User: The target is the toxin component of an Actinomycetes toxin-antitoxin system: MGFLKSAWKHGFTREDIDHALNNPVTVHYFDGYVIVVGPSRSGHLIEVGVNDDDFVFHAMSAREKFLRRN

The starting antibody Fv is: VH: QVQLVQSGAEVKKPGASVKVSCKASGYTFTDHFINWVRQAPGQGLEWMGWINPANGDINYAQKVQGRVTMTADTSTSTAYMDLRSLRSDDTAVYYCARPRTRYSTSLMAVWGQGTTVTVSS VL: DIVMTQTPLSLSVTPGQPASISCKSSQSLVNRYGFTVLYWYLQKPGQPPQLLIYKVSNRASGVPDRFSGSGSGTDFTLKISRVEAEDVGIYYCMQYKQLPPTFGQGTKVEIK

Co-folded model of the target and the binder:
């Protein structure tokens, strides 16, 4: 698991990102990447972008479009 | 309409450096990673690394770590690969390539025409 | 590094006949999200590689439907239902499940 500089843009720690990735609520599949929605350690829902090379490129508070089921 | 156009062939002596350019057109240059791949004569493909033009993030193949520098000039939409301390086994065609989608790093869908680099005594 | 092994390394085909190329990986290409990160490229004589198939079975834009990909885990196959003269070149499988991305040795396809 690698991290691109863009993963840190919104100030989430590695530990919060790891927690979300280990406790996924939903996974949204795109061409060449996924968005994983899961909780930070405090329970706050974050969206984490992971590309096909297994790099985290994005992490921020989960947007409404990723909180919907299917 | 998406194109990657590379600089011309180079002949170098061992110990020299080469800088290959890759000019992008037909898309927003900072939206996609640029990969570099080489192919020695009569051989297969070898990945050398990638760069994110938006912020300069890089990842180099371990075999060339310490001898390669990849850069991007957003004002000219041009990526560069500089390979130093050339050896005869660096003789190859060097390709730049762009992924199909924005966040993919290594899915190489659009390729430049290639740049032949010959390293000989 | 994930080793990609292609068979055969060379294939001589009568025009209009099918061709089949095998690619085997040294470990599973299924990533943690369930994608199988296996790709096929064709390098025609004197040209750069071109993407044929992404994620095992999806044809890239402009690729004829005579090309199909299949497989799972570590075993993958590229099939050409009817080989045409324009299909001549070297076929490569590639993985990017993990860095570095690695290619198979290539399969040269020729017309008899």
């Amino acid at each position: 698991m690698g991290f691109l500089k863009s993963a840190w843009k919104h100030g989430f720690t590695r530990e919060d990102i790891d927690h979300a990735l280990n406790n996924p609520v939903t996974v949204h599949y795109f061409d060449g990447y996924v968005i994983v929605v899961g909780p930070s350690r405090s329970g706050h829902l974050i969206e984490v972008g992971v590309n096909d090379d297994d790099f985290v490129f994005h992490a921020m508070s989960a947007r409404e479009k990723f909180l919907r089921r299917n | 309409q998406v194109q990657l156009v590379q600089s011309g062939a180079e002949v170098k002596k061992p110990g020299a450096s080469v800088k290959v350019s890759c000019k992008a057109s037909g898309y927003t240059f900072t939206d996609h990673f640029i990969n570099w791949v080489r192919q020695a004569p009569g051989q297969g493909l070898e990945w050398m690394g990638w760069i994110n033009p938006a912020n300069g993030d890089i990842n180099y193949a371990q075999k060339v770590q310490g001898r390669v520098t990849m850069t991007a000039d957003t004002s000219t939409s041009t990526a560069y690969m500089d390979l130093r301390s050339l050896r005869s086994d660096d003789t190859a065609v060097y390709y730049c390539a762009r992924p199909r989608t924005r966040y993919s790093t290594s899915l190489m869908a659009v390729w430049g025409q290639g740049t032949t680099v010959t390293v000989s005594s | 590094d994930i080793v990609m092994t292609q068979t055969p390394l060379s294939l001589s085909v009568t025009p209009g006949q099918p061709a089949s190329i095998s690619c085997k990986s040294s470990q599973s290409l299924v990533n943690r999200y369930g994608f199988t990160v296996l790709y096929w490229y064709l390098q025609k004589p004197g040209q750069p590689p071109q993407l044929l198939i992404y994620k095992v079975s999806n044809r890239a834009s402009g690729v004829p439907d005579r090309f199909s990909g299949s497989g799972s885990g570590t075993d993958f196959t590229l099939k050409i239902s009817r080989v045409e003269a324009e299909d001549v070149g070297i076929y490569y499988c590639m993985q990017y499940k993990q860095l570095p991305p690695t290619f198979g040795q290539g399969t040269k396809v020729e017309i008899k």

How does it sit?

Model: Every structure and binding outcome here is computed, not measured. Binder residues carry HC (heavy chain) or LC (light chain), other residues are the target's, and numbering is sequential along each chain.

In CDR-H3, HC R100 forms a salt bridge with D31, HC Y103 lies against Y33 and F57, and HC T105 and HC S106 hydrogen-bond to D53. HC F33 and HC W50 meet L4, while LC Y33 and LC L99 cover hydrophobic strand residues.

User: LC N31, in CDR-L1, only grazes D52. Briefly: LC N31T and binding?

Model: Improves it, by prediction, so this variant becomes the template. Threonine rests against D54, where its methyl group may fit better. Elsewhere, HC N55 gains a backbone hydrogen bond to K5.

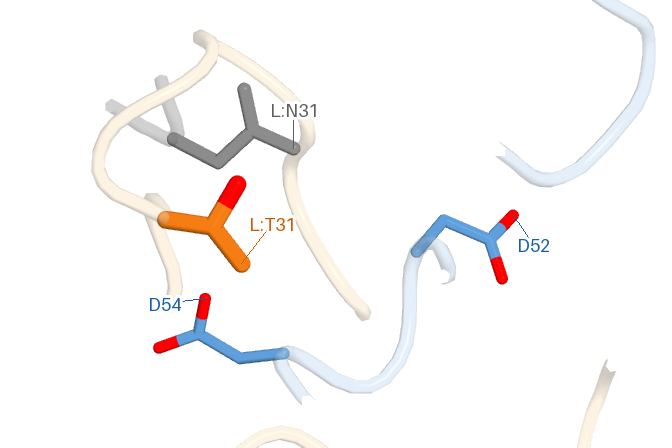
LC N31T near D52 and D54, with the old side chain gray, the new one orange and target residues blue. These views use one predicted model apiece and draw its polar contacts as dashes; a bond that most other predictions lack is treated as absent in the text.

User: HC R100 pairs with D31 in a target loop. Tell me if HC R100N compromises binding.

Model: Yes, predicted binding is compromised. Asparagine makes no lasting target contact, probably because it lacks both the reach and the charge.

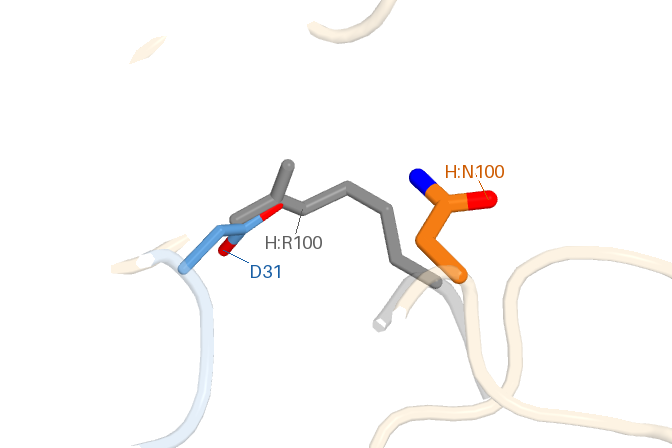
HC R100N and D31, with the old binder laid onto the new pose.

User: HC R100K replaces that same partner of D31 with lysine. Up, down, or flat?

Model: Down, in the model, so arginine stays. Lysine still forms the salt bridge, suggesting that charge alone is insufficient. Arginine's flat guanidinium group may engage the carboxylate better.

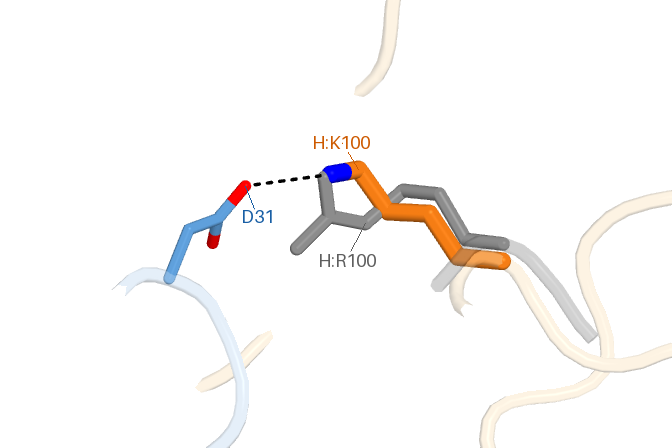
HC R100K beside D31.

User: LC L99, in CDR-L3, leans on F55. Is LC L99M harmful or helpful to the complex?

Model: Harmful, the prediction says. Methionine still touches F55, so that contact doesn't explain the result, though its greater flexibility might carry a cost.

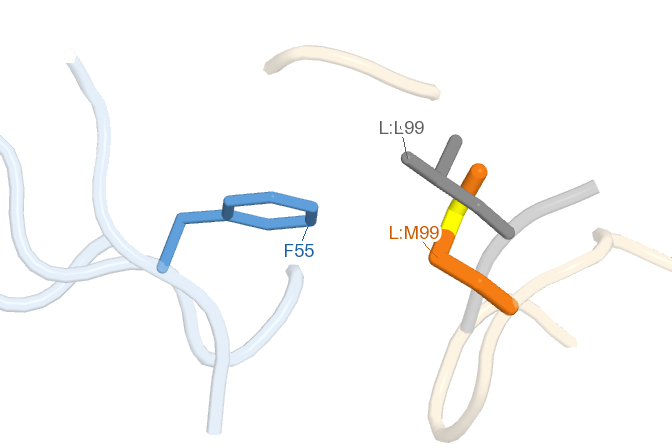
LC L99M beside F55.

User: HC S106 hydrogen-bonds to D53 through both backbone and side chain. Briefly: HC S106Y and binding?

Model: It is predicted to impair it severely. No reliable pose emerges, perhaps because a large ring cannot fit where serine approaches D53.

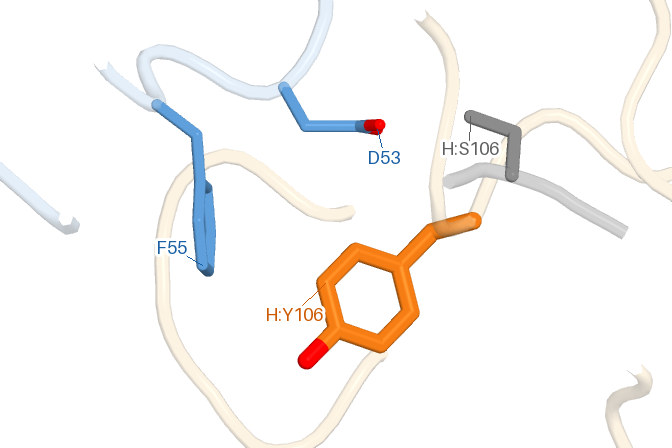
HC S106Y with D53 and F55.

User: Next door, HC T105 touches L4 and hydrogen-bonds to D53. Tell me if HC T105M compromises binding.

Model: No, modelled binding is about the same, and the template keeps threonine. Methionine retains the backbone bond to D53 and lies against L4, D53 and F55, which may offset losing the hydroxyl.

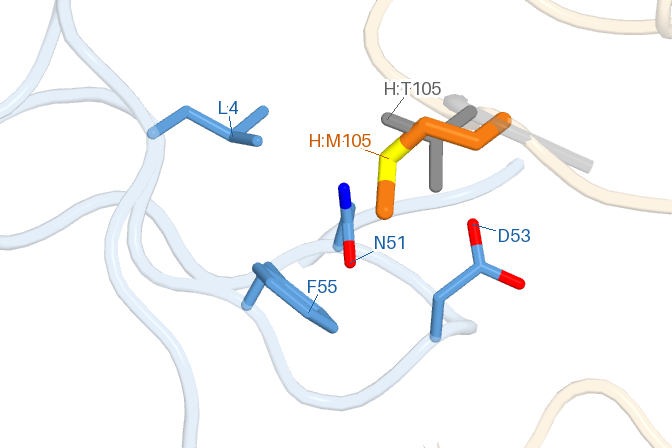
HC T105M among L4, N51, D53 and F55.

User: LC V37, in CDR-L1, just brushes D52 and D53. Up, down, or flat: binding after LC V37K?

Model: Sharply down, as computed, with no dependable pose. Lysine looks attractive near two aspartates, but this spot may have no room for a long, charged side chain.

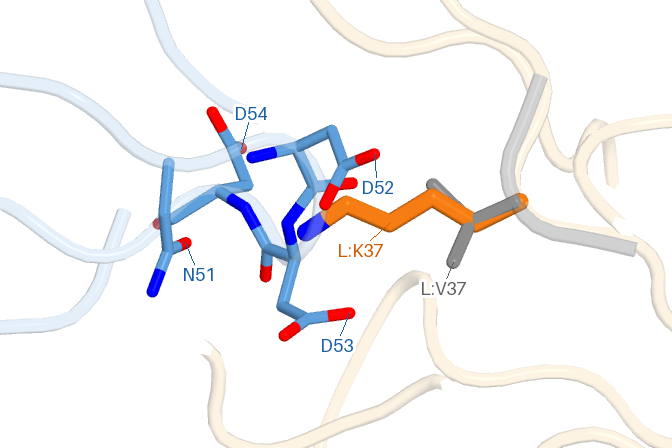
LC V37K laid onto the earlier design's pose, with N51, D52, D53 and D54.

User: Back to HC T105, against L4 and D53. Is HC T105W harmful or helpful?

Model: Very harmful, by prediction. The binder's placement becomes uncertain. Since flexible methionine is tolerated, tryptophan's rigid bulk is the likely problem.

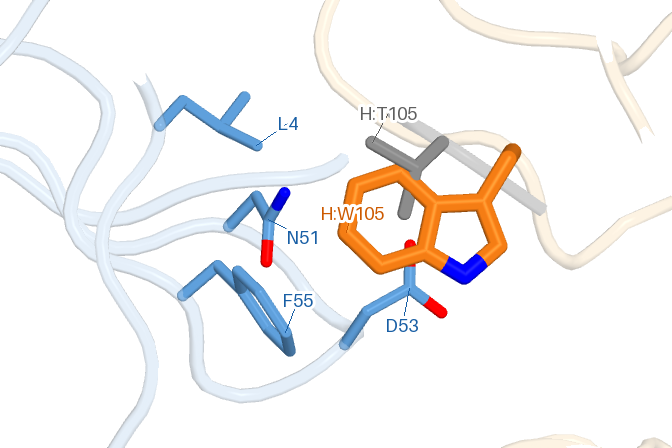
HC T105W among L4, N51, D53 and F55.

User: LC Y96, in CDR-L3, rests on D53. Briefly: LC Y96S and binding?

Model: It greatly improves predicted binding and joins the template. Serine hydrogen-bonds to D53, and a small donor plausibly suits that carboxylate better than an aromatic ring does.

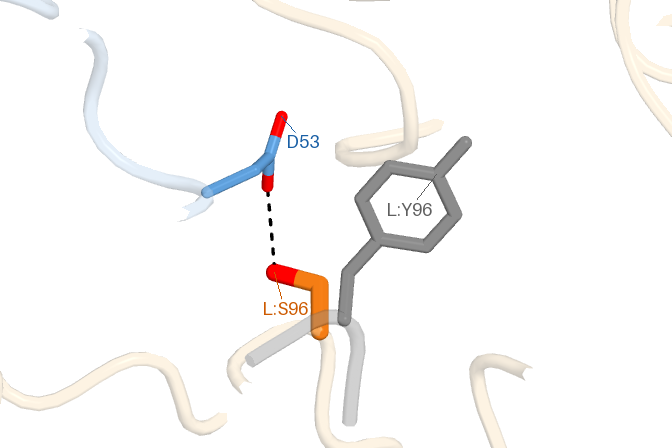
LC Y96S beside D53.

User: LC Y33, in CDR-L1, covers V27, V34, V36 and V50, with a backbone bond to Y29. Does LC Y33F compromise binding?

Model: No, binding is expected to stay level, and tyrosine remains. Phenylalanine keeps those contacts and adds L21, so the hydroxyl seems dispensable on this hydrophobic patch.

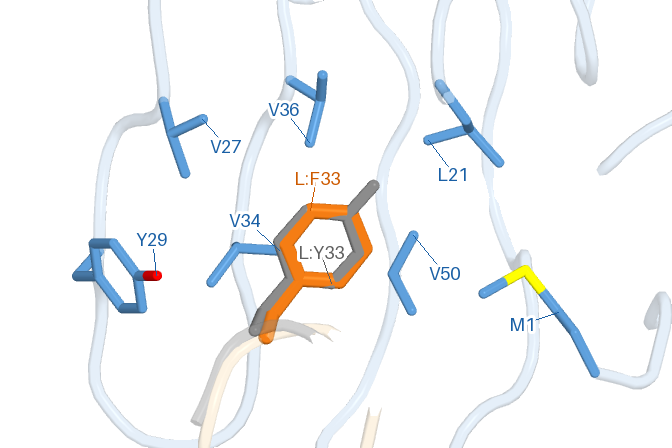
LC Y33F with L21, V27, Y29, V34, V36 and V50.

User: HC T105P puts proline at the contact with L4 and D53. Up, down, or flat?

Model: Flat, in the model, leaving the template unchanged. Proline touches D53 but gives up L4 and both hydrogen bonds. HC S106 gains a bond to D53, so nearby adjustments may compensate.

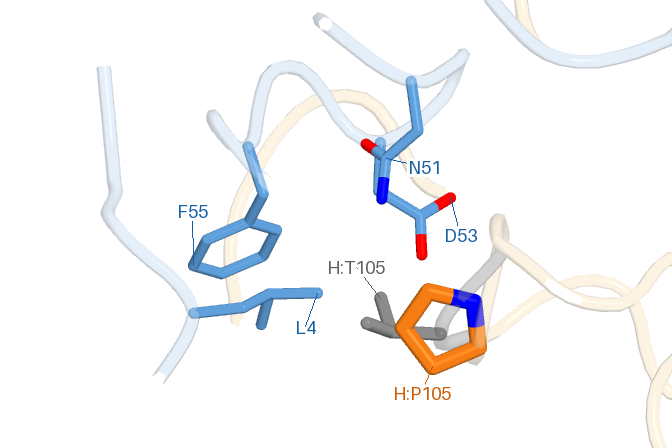
HC T105P among L4, N51, D53 and F55.

User: LC K55, in CDR-L2, lies against D52 in a salt bridge. Is LC K55H harmful or helpful?

Model: Helpful, as predicted binding rises, and the template takes it. Histidine stays against D52 and hydrogen-bonds to it, while LC R32 gains a backbone bond to D54. Fit may matter more here than a full charge.

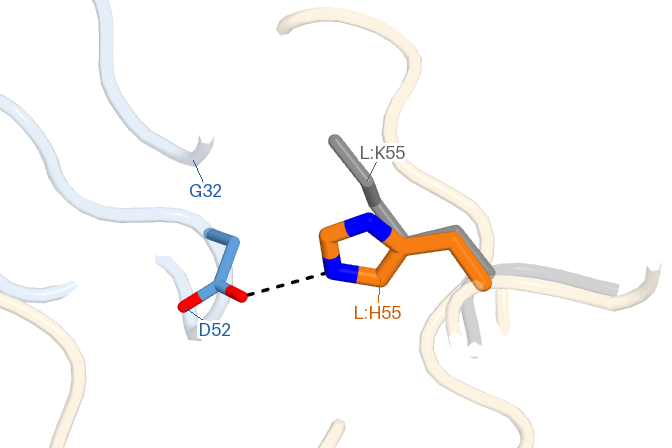
LC K55H with G32 and D52.

User: HC N55, in CDR-H2, touches K5 and makes a backbone bond to it. Briefly: HC N55K and binding?

Model: Impairs it badly, by prediction. Lysine loses K5 and sits near R69, and the binder sheds contacts with L4 and F55. Repulsion between positive charges is a likely cause.

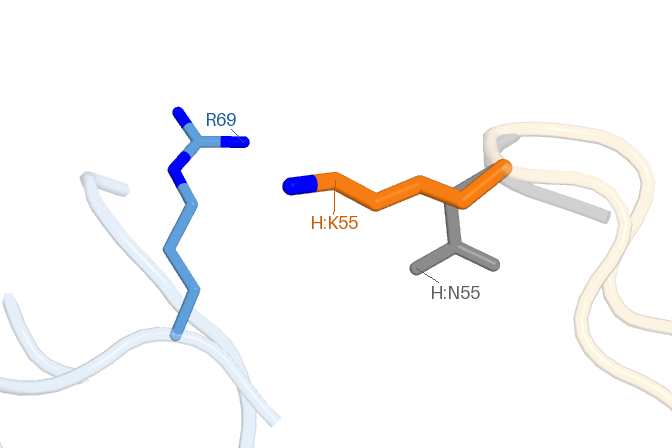
HC N55K and R69, with the old binder laid onto the new pose.

User: LC R32, in CDR-L1, touches M1 and L21 and hydrogen-bonds with L21, N22 and D54. Tell me if LC R32E compromises binding.

Model: Yes, computed binding suffers heavily. The binder adopts a different pose in which glutamate merely skims target Y33. A shorter, acidic side chain presumably cannot sustain arginine's network.

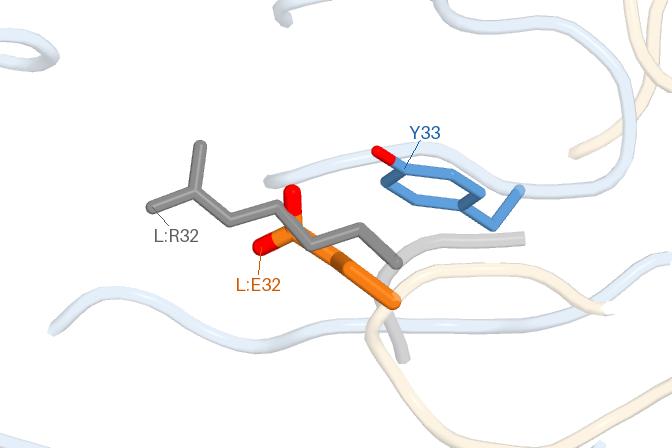
LC R32E and target Y33, with the old binder laid onto the new pose.

User: LC R32S puts a neutral residue at that contact with M1, L21, N22 and D54. Up, down, or flat?

Model: Far down, in the prediction, with no trustworthy pose. Both replacements fare poorly, which points to the loss of arginine itself rather than just the added negative charge.

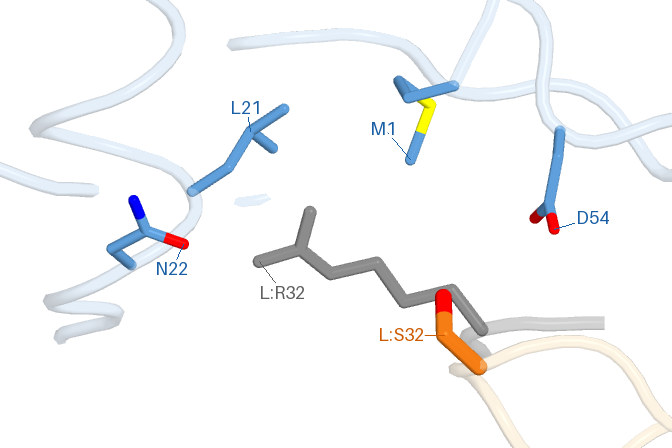
LC R32S laid onto the earlier design's pose, with M1, L21, N22 and D54.

User: HC T105 still touches L4 and bonds to D53. Is HC T105V harmful or helpful?

Model: Neither; it is modelled as roughly neutral, and threonine stays. Valine is similar in size and makes a backbone bond to D53, again suggesting that the hydroxyl is optional.

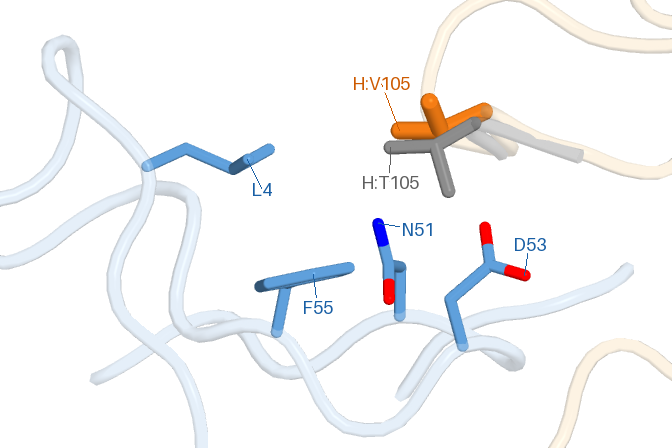
HC T105V among L4, N51, D53 and F55.

User: Returning to the leucine on F55, briefly: LC L99Y and binding?

Model: No real effect is predicted, so leucine remains. Tyrosine also lies against F55. Its ring may offer a firmer surface than methionine does.

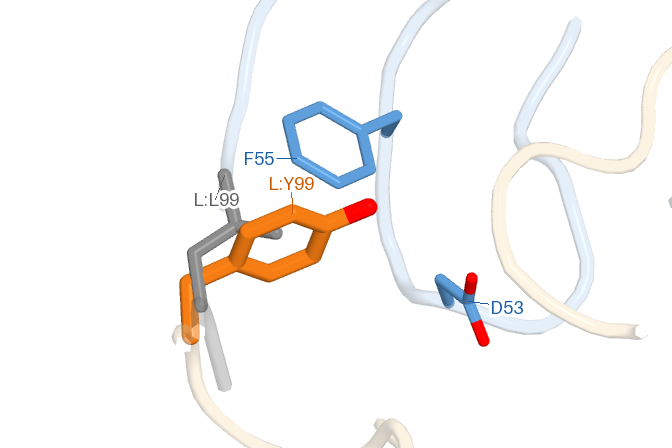
LC L99Y with D53 and F55.

User: LC Y33 now covers Y29, V34, V36 and V50. Tell me if LC Y33L compromises binding.

Model: Yes, binding is expected to weaken. Leucine keeps only V34 and V50 and loses the backbone bond to Y29. Given phenylalanine's result, the patch seems to need a ring's breadth.

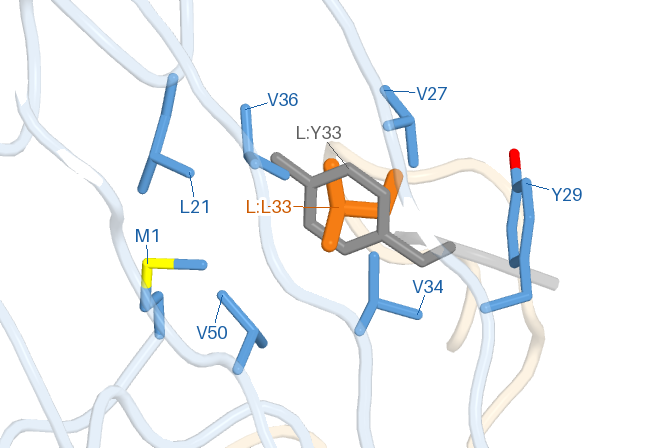
LC Y33L with Y29, V34, V36 and V50.

User: Which design comes out best?

Model: The template carrying LC N31T, LC Y96S and LC K55H, predicted to bind far better than the start: VH: QVQLVQSGAEVKKPGASVKVSCKASGYTFTDHFINWVRQAPGQGLEWMGWINPANGDINYAQKVQGRVTMTADTSTSTAYMDLRSLRSDDTAVYYCARPRTRYSTSLMAVWGQGTTVTVSS VL: DIVMTQTPLSLSVTPGQPASISCKSSQSLVTRYGFTVLYWYLQKPGQPPQLLIYHVSNRASGVPDRFSGSGSGTDFTLKISRVEAEDVGIYYCMQSKQLPPTFGQGTKVEIK

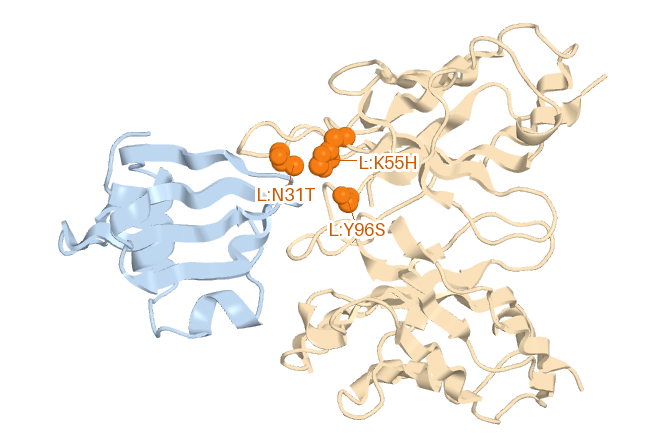
The final complex, with the target pale blue, the binder pale orange and side chains that differ from the start as orange spheres.

User: What does this target want from a binder?

Model: Along the acidic stretch from D52 to D54, the predictions favor compact polar partners: LC H55, LC S96 and LC T31. They favor arginine at HC 100, facing D31, and at LC 32, reaching L21 and N22. On the hydrophobic strands, they prefer an aromatic ring at LC 33 and leucine or tyrosine over methionine at LC 99.

HC 105 tolerates threonine, methionine, proline or valine. The predictions argue against tryptophan there, tyrosine at HC 106, and lysine at either HC 55, near basic residues, or LC 37, despite its acidic neighbours.